The target is the plasmid stabilization system protein from Spirochaetales, and the chemical problem of this site is positive charge. Lysines and arginines crowd the surface, and a stretch of exposed backbone runs alongside them. A binder has to answer that charge with acidic groups at the right places and still find enough surface to rest on. The binder here was an 89-residue minibinder of four helices. Every structure and every effect described below was computed from models of the interface, and none was measured in an experiment.

Target sequence: MAYEVKLLKRSRIDIDEICQYKSQFYPGTVDRFLDKLEKELNSIADNPFICPEYYGNKKYHRLLVQDYLVFYRIFETAKTVRVYRILNGKRDIPAILS

Starting binder sequence: MNEFEDLLQQGGDYNDEDIEDAAYYVVDDYSDEYGVDPDDPEMVRQFKRRFMRFMRRARREGMSPEEIFRRALRMFRRFAREWKAEQAQ

Backbone model:
């Protein structure tokens, strides 16, 4: 009974920006991030309730992937997880999520 | 917090994927206010279809961002009212 994980366009842009940033380092850095991200997204597809709610706005859950937080909502009736943003966890979170 | 408004400020330089995201932002932000369930997949599907059709027309006609914003929210409020009436039958 896996959830469908849907990445909104804004979160795909977030991924592109992260990958462009990481491409300045070793060649495998981008691949390691993407592999970890895919693995963790598959985990929340199986059970999206394993990650805690975001205290700034409890309709969001947050999943940690390396230094980044994946912000998503759970839609149980639709069996869908929508990913809204993927942001550096050590920076201010946009007001849209508060 | 108004991702829909941010999209509108792009001057019609938004594609269908941007519009679909905007439909979800509108549903997320206004469903509680208008008394509908944002987790109702059929409600979301039906609203999204109407919203996409309106946004494509608005883009084609060059409708102003302010006009788009007002009409889109009025559309969702009206849609929500009709939706609730149909569910009560």
């Amino acid at each position: 009974m896996a959830y469908e994980v849907k990445l909104l366009k804004r979160s795909r842009i977030d991924i592109d920006e992260i990958c462009q940033y990481k491409s300045q380092f070793y060649p495998g850095t981008v691949d390691r991030f993407l592999d970890k991200l895919e693995k963790e997204l598959n985990s929340i597809a199986d059970n999206p309730f394993i990650c805690p709610e975001y205290y700034g706005n409890k309709k969001y859950h947050r999943l940690l992937v390396q230094d980044y937080l994946v912000f998503y909502r759970i839609f149980e009736t639709a069996k869908t997880v929508r990913v809204y943003r993927i942001l550096n966890g050590k920076r201010d979170i946009p007001a849209i999520l508060s | 917090m108004n991702e829909f408004e941010d999209l509108l400020q792009q001057g019609g330089d938004y594609n269908d994927e941007d519009i679909e995201d905007a439909a979800y932002y509108v549903v997320d932000d206004y469903s509680d206010e208008y008394g509908v369930d944002p987790d109702d997949p059929e409600m979301v599907r039906q609203f999204k279809r109407r919203f996409m059709r309106f946004m494509r027309r608005a883009r084609r006609e060059g409708m102003s961002p302010e006009e788009i914003f007002r009409r889109a929210l009025r559309m969702f409020r009206r849609f929500a009212r009709e939706w609730k009436a149909e569910q009560a039958q």

In the starting model, binder helix 2 did most of the work. Its acidic residues Glu17, Asp18, Glu20, Asp21 and Asp28 faced target Lys6, Lys9, Arg10, Arg12, Arg73 and Arg82, while Tyr24 and Tyr25 lay among them. Asp39, in the loop before helix 3, and Pro41, at the start of that helix, reached the target's 75–78 stretch. Each mutant below was built on the running best, which at first was this design.

The first mutant carried Asp39 to Lys. Asp39 had rested against target Phe75 and Thr77, and its side chain had hydrogen-bonded to the backbone of Glu76, Thr77 and Ala78. The change was expected to hurt badly, and the running best stayed as it was. The model gave no reliable placement for Lys39. A longer side chain of opposite charge probably could not replace the short acidic one.

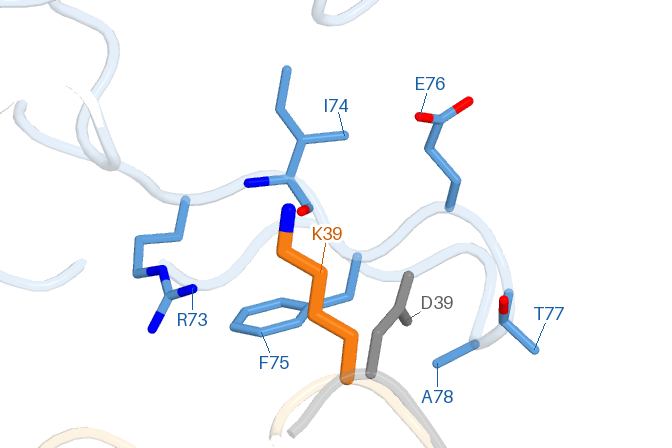
Binder Asp39 to Lys beside target Phe75, Glu76, Thr77 and Ala78, with the old side chain in gray, the new one in orange and the target in blue. Here and below, any dashes link polar atoms that lie close in one sampled model; the text goes by what most predictions agree on, which may be fewer bonds.

Next came Gln46 to Arg, on helix 3, where the glutamine had no steady contact with the target. Against the running best this was expected to hurt, by a plain margin, and it was not kept. The interface was no longer predicted with confidence. With no contact lost at position 46 itself, the contacts do not explain the result.

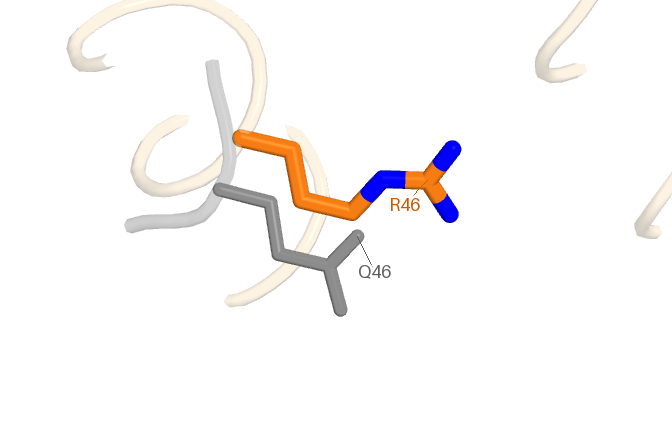
Binder Gln46 to Arg on helix 3, with no target residue close enough to be drawn.

The third mutant tested Asp28 to Glu on helix 2. Asp28 had formed salt bridges with target Arg73 and Arg82, and had both hydrogen-bonded to Tyr84 and lain against it. The longer acid was expected to hurt plainly, so Asp28 stayed. No dependable set of contacts emerged for Glu28. Since the charge was kept, the extra length is the likelier problem.

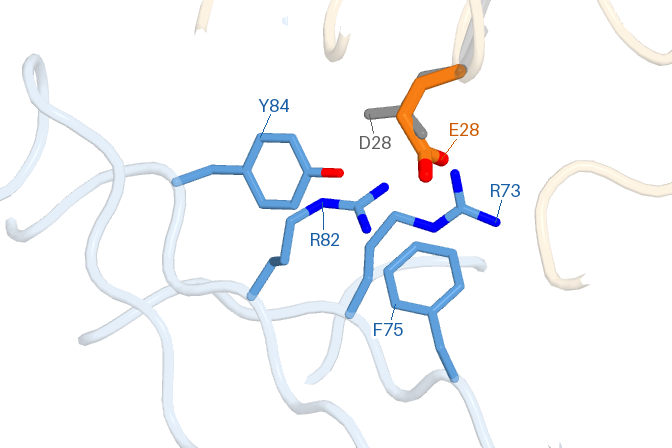
Binder Asp28 to Glu beside target Arg73, Arg82 and Tyr84.

Three changes then came together: Glu3 to Lys, Asp21 to Met and Asp39 to Ser. Glu3, on helix 1, had only grazed target Arg85. Asp21 had lain on Leu8 and Lys9, with side-chain hydrogen bonds to the backbone of Lys9 and Arg10, and Asp39 had held the 75–78 stretch. The set was expected to hurt badly and was dropped. The model could not place the new residues with confidence. All three changes removed negative charge facing a basic surface, a likely cause, but their shares cannot be separated.

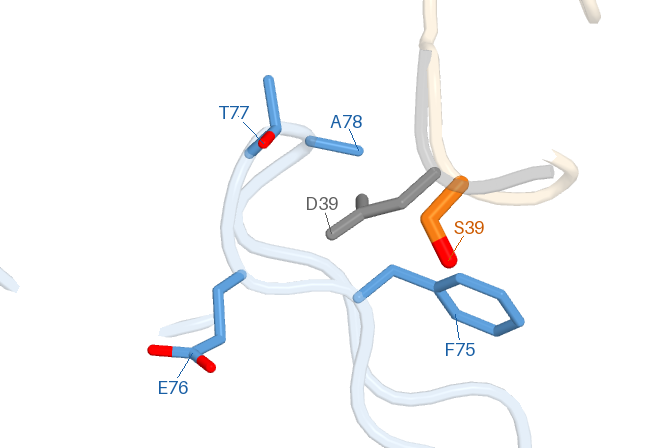
Binder Asp39 to Ser, one of three changes in this mutant, beside target Phe75, Glu76, Thr77 and Ala78.

Another triple mutant combined Glu3 to Tyr, Asp18 to Gln and Asp21 to Tyr. Glu3 had its slight touch on target Arg85, Asp18 a salt bridge with Lys9, and Asp21 its place over Leu8 and Lys9 with hydrogen bonds to the backbone there. Compared with the running best, the combination was expected to hurt a great deal, and nothing was carried forward. The predicted interface became uncertain. Three acids had again been lost, which probably mattered, though no single change can be blamed.

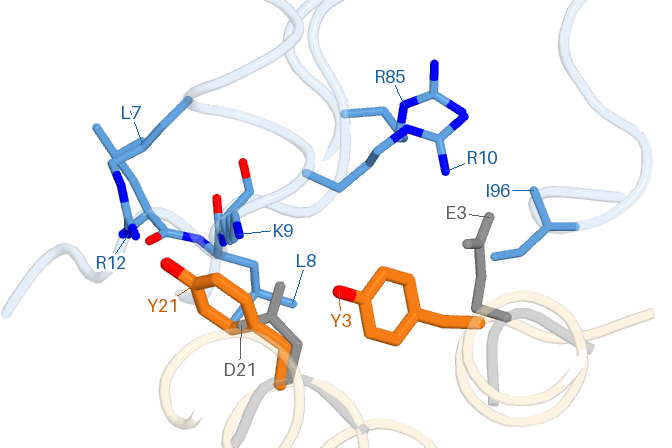
Binder Glu3 to Tyr and Asp21 to Tyr near target Leu8, Lys9, Arg10 and Arg85.

The sixth mutant joined Glu17 to Trp, Asp28 to Glu and Asp39 to Asn. Glu17 had paired with target Arg12, Asp28 with Arg73 and Arg82, and Asp39 with the backbone of residues 76 to 78. Together they were expected to hurt plainly, and the running best was unchanged. None of the three new side chains had a trustworthy position. Asp28 to Glu had already been unfavorable alone, so it may have contributed; the other two are not isolated here.

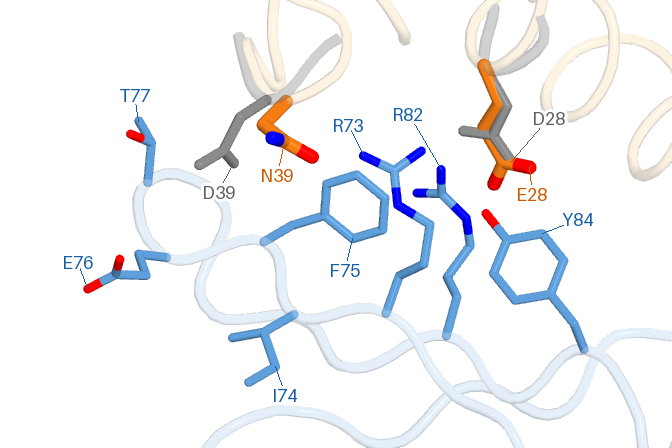
Binder Asp28 to Glu and Asp39 to Asn near target Arg73, Phe75, Thr77 and Tyr84.

Attention moved to Tyr25 on helix 2, which lay against target Tyr84, and the change was Tyr25 to Met. It was expected to hurt plainly, and Tyr25 was retained. Met25 did not yield a confident interface. Methionine is nonpolar but lacks the aromatic ring, which may be what Tyr84 favors as a neighbor.

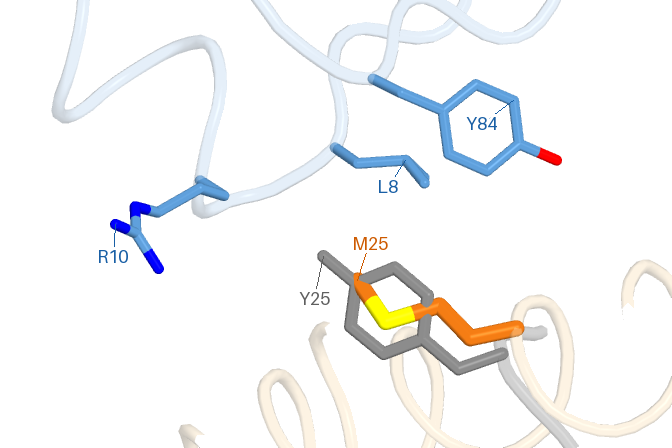
Binder Tyr25 to Met beside target Leu8, Arg10 and Tyr84.

The same position was then changed from Tyr25 to Val, again removing the residue that lay on target Tyr84. This mutant, too, was expected to hurt by a plain margin and was set aside. The contacts of Val25 could not be predicted reliably. Valine is smaller as well as non-aromatic, so it probably left Tyr84 with less to rest on.

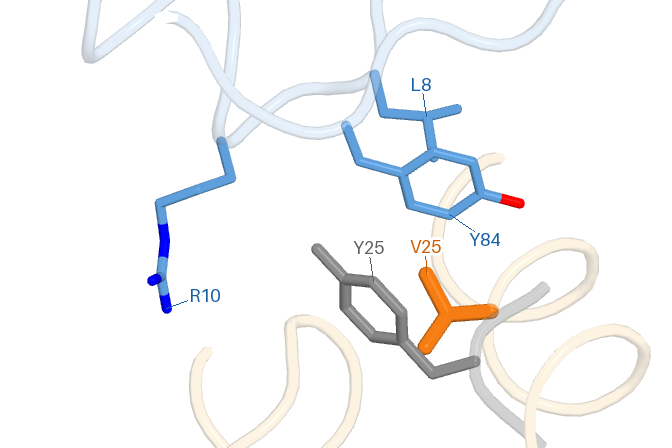
Binder Tyr25 to Val beside target Leu8, Arg10 and Tyr84.

The ninth mutant brought together Glu3 to Met on helix 1, Arg49 to Glu on helix 3 and Arg74 to Glu on helix 4. Glu3 had made only its faint contact with target Arg85, and the two arginines had no steady target contact. The set was expected to help greatly, and all three changes entered the running best. Met3 now lay against target Tyr84, Ile96 and Leu97, and Asp28 gained packing against Arg73. Nonpolar contact by Met3 is a plausible contributor, but the two new glutamates touched nothing on the target, and the gain cannot be divided among the three.

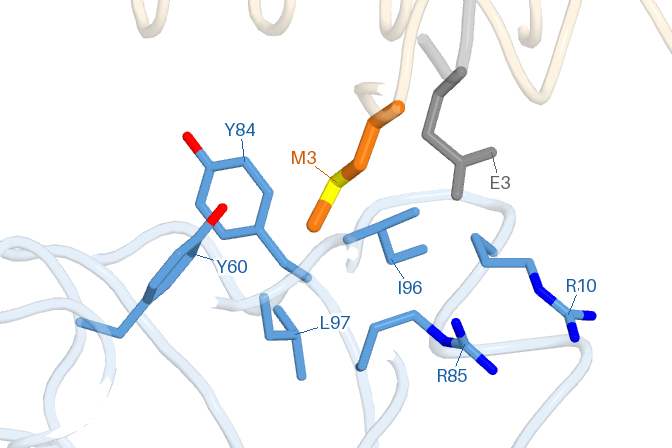
Binder Glu3 to Met near target Tyr84, Arg85, Ile96 and Leu97.

On this new background, Asp28 was changed to Gln. Asp28 now packed against target Arg73 and Tyr84, kept salt bridges with Arg73 and Arg82, and hydrogen-bonded to Tyr84. The change was expected to hurt badly, and Asp28 remained. The modelled interface lost its certainty. Glutamine is polar but uncharged, so it could not have kept the salt bridges; it is also longer, as glutamate was.

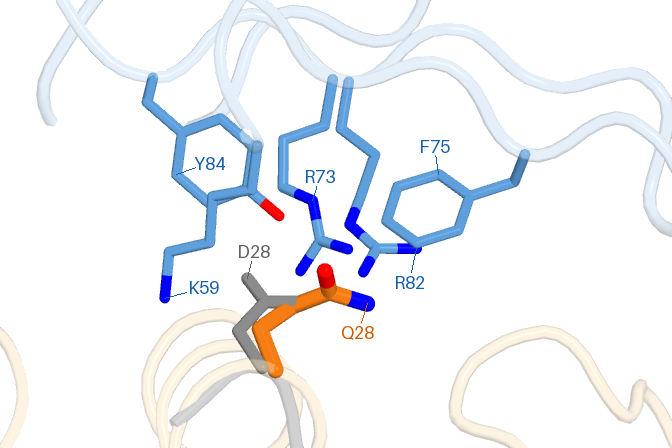
Binder Asp28 to Gln near target Arg73, Arg82 and Tyr84.

The next mutant combined Met3 to Glu, Asp13 to Tyr and Trp83 to Phe. Met3 had covered target Tyr84, Ile96 and Leu97; Asp13, in a loop, and Trp83, on helix 4, had touched nothing steadily. The combination was expected to hurt plainly, leaving the running best in place. Glu3 formed salt bridges with target Arg10 and Arg85, and Asp6 and Asp18 gained others with Arg10 and Arg12. Yet Asp28 lost its salt bridge and packing with Arg73, and Glu17 its packing on Lys9. Losing Met3's nonpolar contacts may also have counted, but the three changes cannot be told apart.

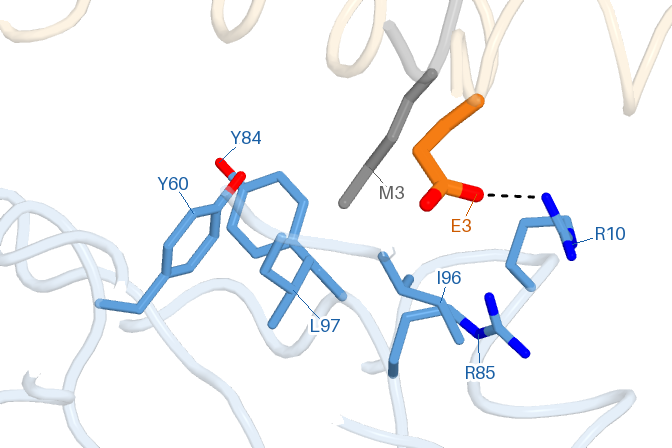
Binder Met3 to Glu near target Arg10, Tyr84, Arg85, Ile96 and Leu97.

Gly11 to Ile followed, in the loop after helix 1, at a position with no steady target contact. The mutant was expected to hurt plainly compared with the running best, and Gly11 was kept. Ile11 made no steady contact either. The interface offers no explanation; a bulky side chain may simply suit this loop less well than glycine.

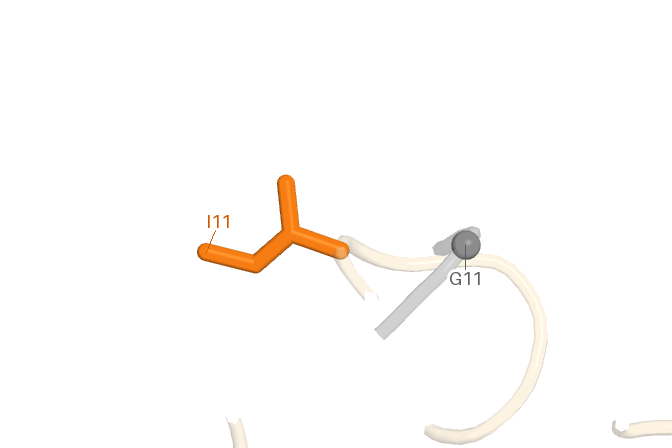
Binder Gly11 to Ile in its loop, with no target residue close enough to be drawn.

Met52 to Phe changed a helix 3 residue that also had no steady contact with the target. It was expected to help greatly, and Phe52 joined the running best. The new ring did not touch the target any more than methionine had. Any benefit would have to be indirect, perhaps through the binder's own packing, and the contacts do not show how.

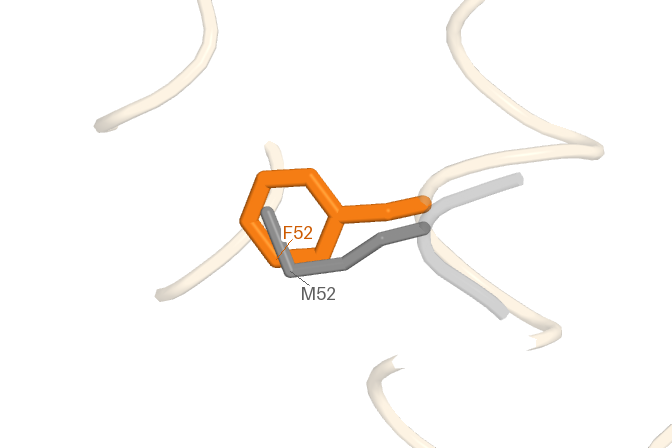
Binder Met52 to Phe on helix 3, with no target residue close enough to be drawn.

With Phe52 in place, Asp28 to Gln was tried afresh. Asp28 still held target Arg73 and Arg82 through salt bridges and Tyr84 through a hydrogen bond and packing. The change was expected to hurt badly, and it was not carried forward. Here, too, the model could not settle on an interface for Gln28. The missing negative charge remains a likely reason, now on two backgrounds.

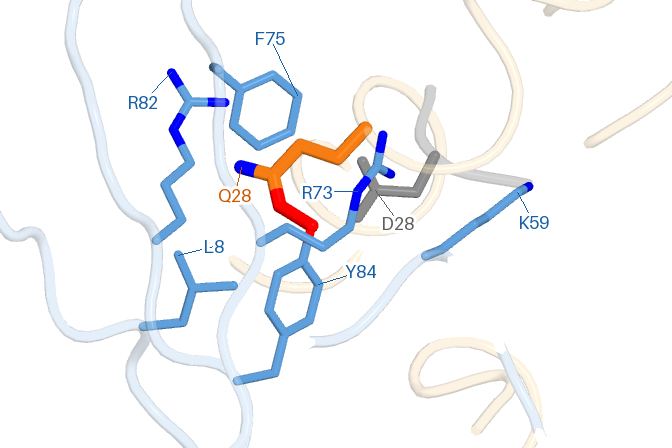
Binder Asp28 to Gln near target Arg73, Arg82 and Tyr84, in the design carrying Phe52.

The fifteenth mutant was Pro41 to Arg, at the start of helix 3, where the proline had lain against target Thr77. The change was expected to hurt a great deal, and Pro41 stayed. Arg41 packed against target Ala78 and its side chain hydrogen-bonded to that residue's backbone, but Met3 lost Ile96 and Leu97, and Asp6 lost Ile96. One new hydrogen bond probably did not repay the lost nonpolar contact.

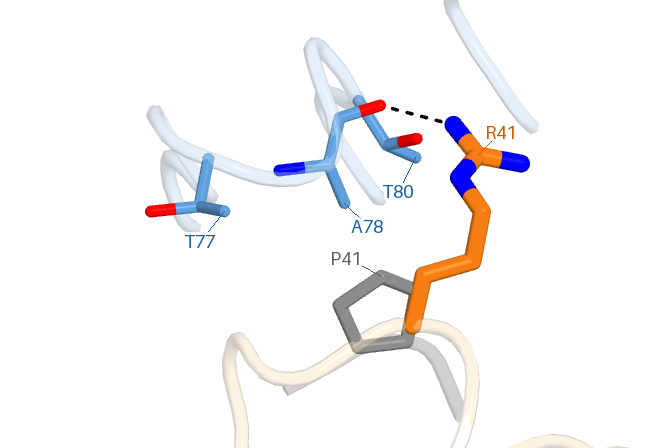
Binder Pro41 to Arg near target Thr77 and Ala78.

Glu17 to Val came next, on helix 2. Glu17 had packed against target Lys9 and formed a salt bridge with Arg12. The mutant was expected to hurt badly, so the glutamate was retained. Val17 had no dependable contacts. An uncharged side chain could not pair with Arg12, which is the simplest likely reason.

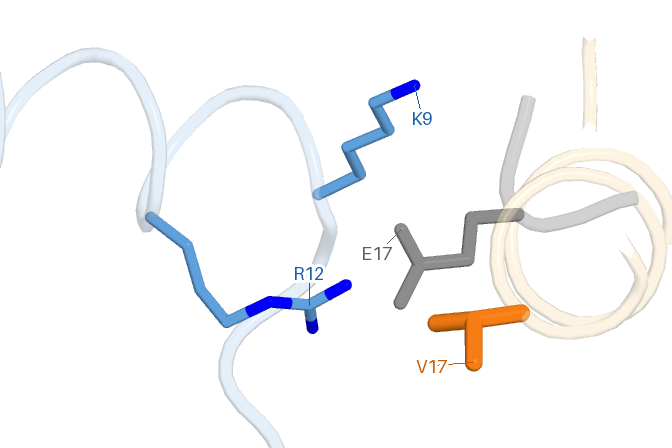
Binder Glu17 to Val beside target Lys9 and Arg12.

The same glutamate was then changed from Glu17 to Arg, putting a positive charge where Lys9 and Arg12 of the target had met a negative one. This was expected to hurt badly, and the running best did not change. Arg17 was left without a confident placement. Repulsion between like charges probably added to the loss of the salt bridge.

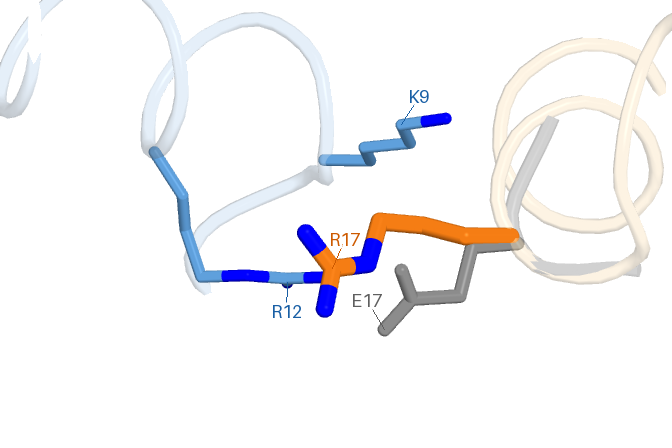
Binder Glu17 to Arg beside target Lys9 and Arg12.

The last mutant combined Gly11 to Ile, Val26 to Phe and Asp28 to Gln. Gly11 and Val26 had no steady target contact, whereas Asp28 held target Arg73, Arg82 and Tyr84. The set was expected to hurt badly and was not kept. The predicted interface was again unreliable. Gly11 to Ile and Asp28 to Gln had each been unfavorable alone, so both may have contributed; the effect of Phe26 remains unknown.

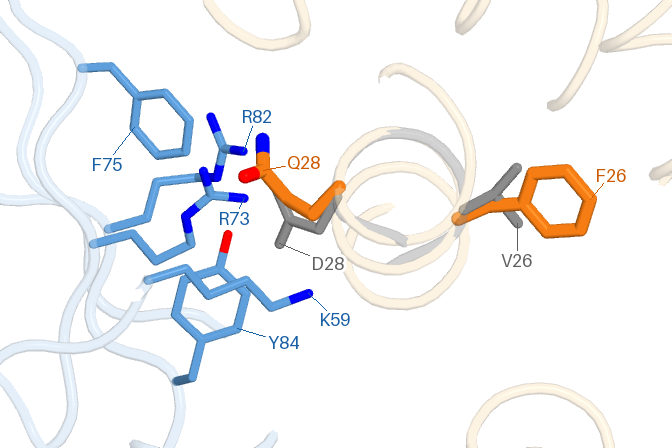
Binder Val26 to Phe and Asp28 to Gln near target Arg73, Arg82 and Tyr84.

The overall best was therefore the design with Met3, Glu49, Phe52 and Glu74, expected to be far better than the starting one.

Final binder sequence: MNMFEDLLQQGGDYNDEDIEDAAYYVVDDYSDEYGVDPDDPEMVRQFKERFFRFMRRARREGMSPEEIFRRALEMFRRFAREWKAEQAQ

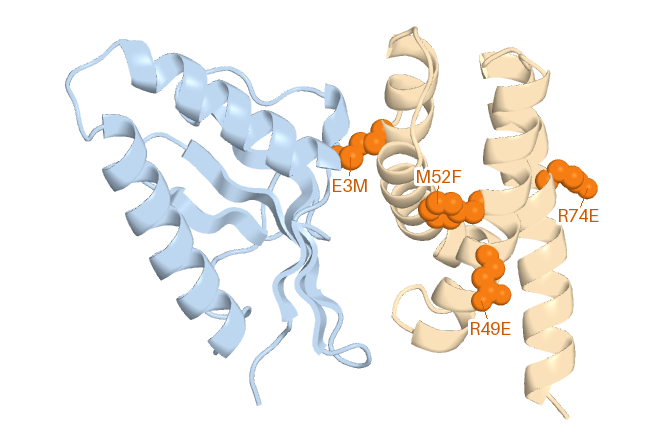
The whole final complex, with the target in pale blue, the binder in pale orange and the side chains that differ from the start as orange spheres.

For this target, the predictions favor a binder whose helix 2 carries well-placed acids. Position 28 favored aspartate: glutamate kept the charge but was longer, glutamine lost it, and both were expected to hurt. Position 17 favored glutamate over valine and arginine, consistent with a need for negative charge opposite Arg12. Asp18 and Asp21 also met the Lys9 region, but they were changed only in combinations, so their separate worth is less certain. Glu20 and Asp29 formed salt bridges with target Lys6 and Lys59 in the final model, though neither was tested.

Beside the charges, position 25 favored an aromatic tyrosine against Tyr84 over methionine or valine. Position 39 favored a short acid that reaches the backbone of residues 76 to 78; lysine was expected to hurt badly, while serine and asparagine were seen only in combinations. Pro41 was favored over arginine near Thr77. A nonpolar residue at position 3, lying on Ile96 and Leu97, looks promising, but that too rests on combined changes.

The predictions advise against putting positive charge at positions 17, 39 or 41, and against treating a longer or uncharged side chain as equivalent to Asp28. They also caution that positions away from the target can matter: Phe52 was expected to help greatly, and Ile11 to hurt, without either touching it.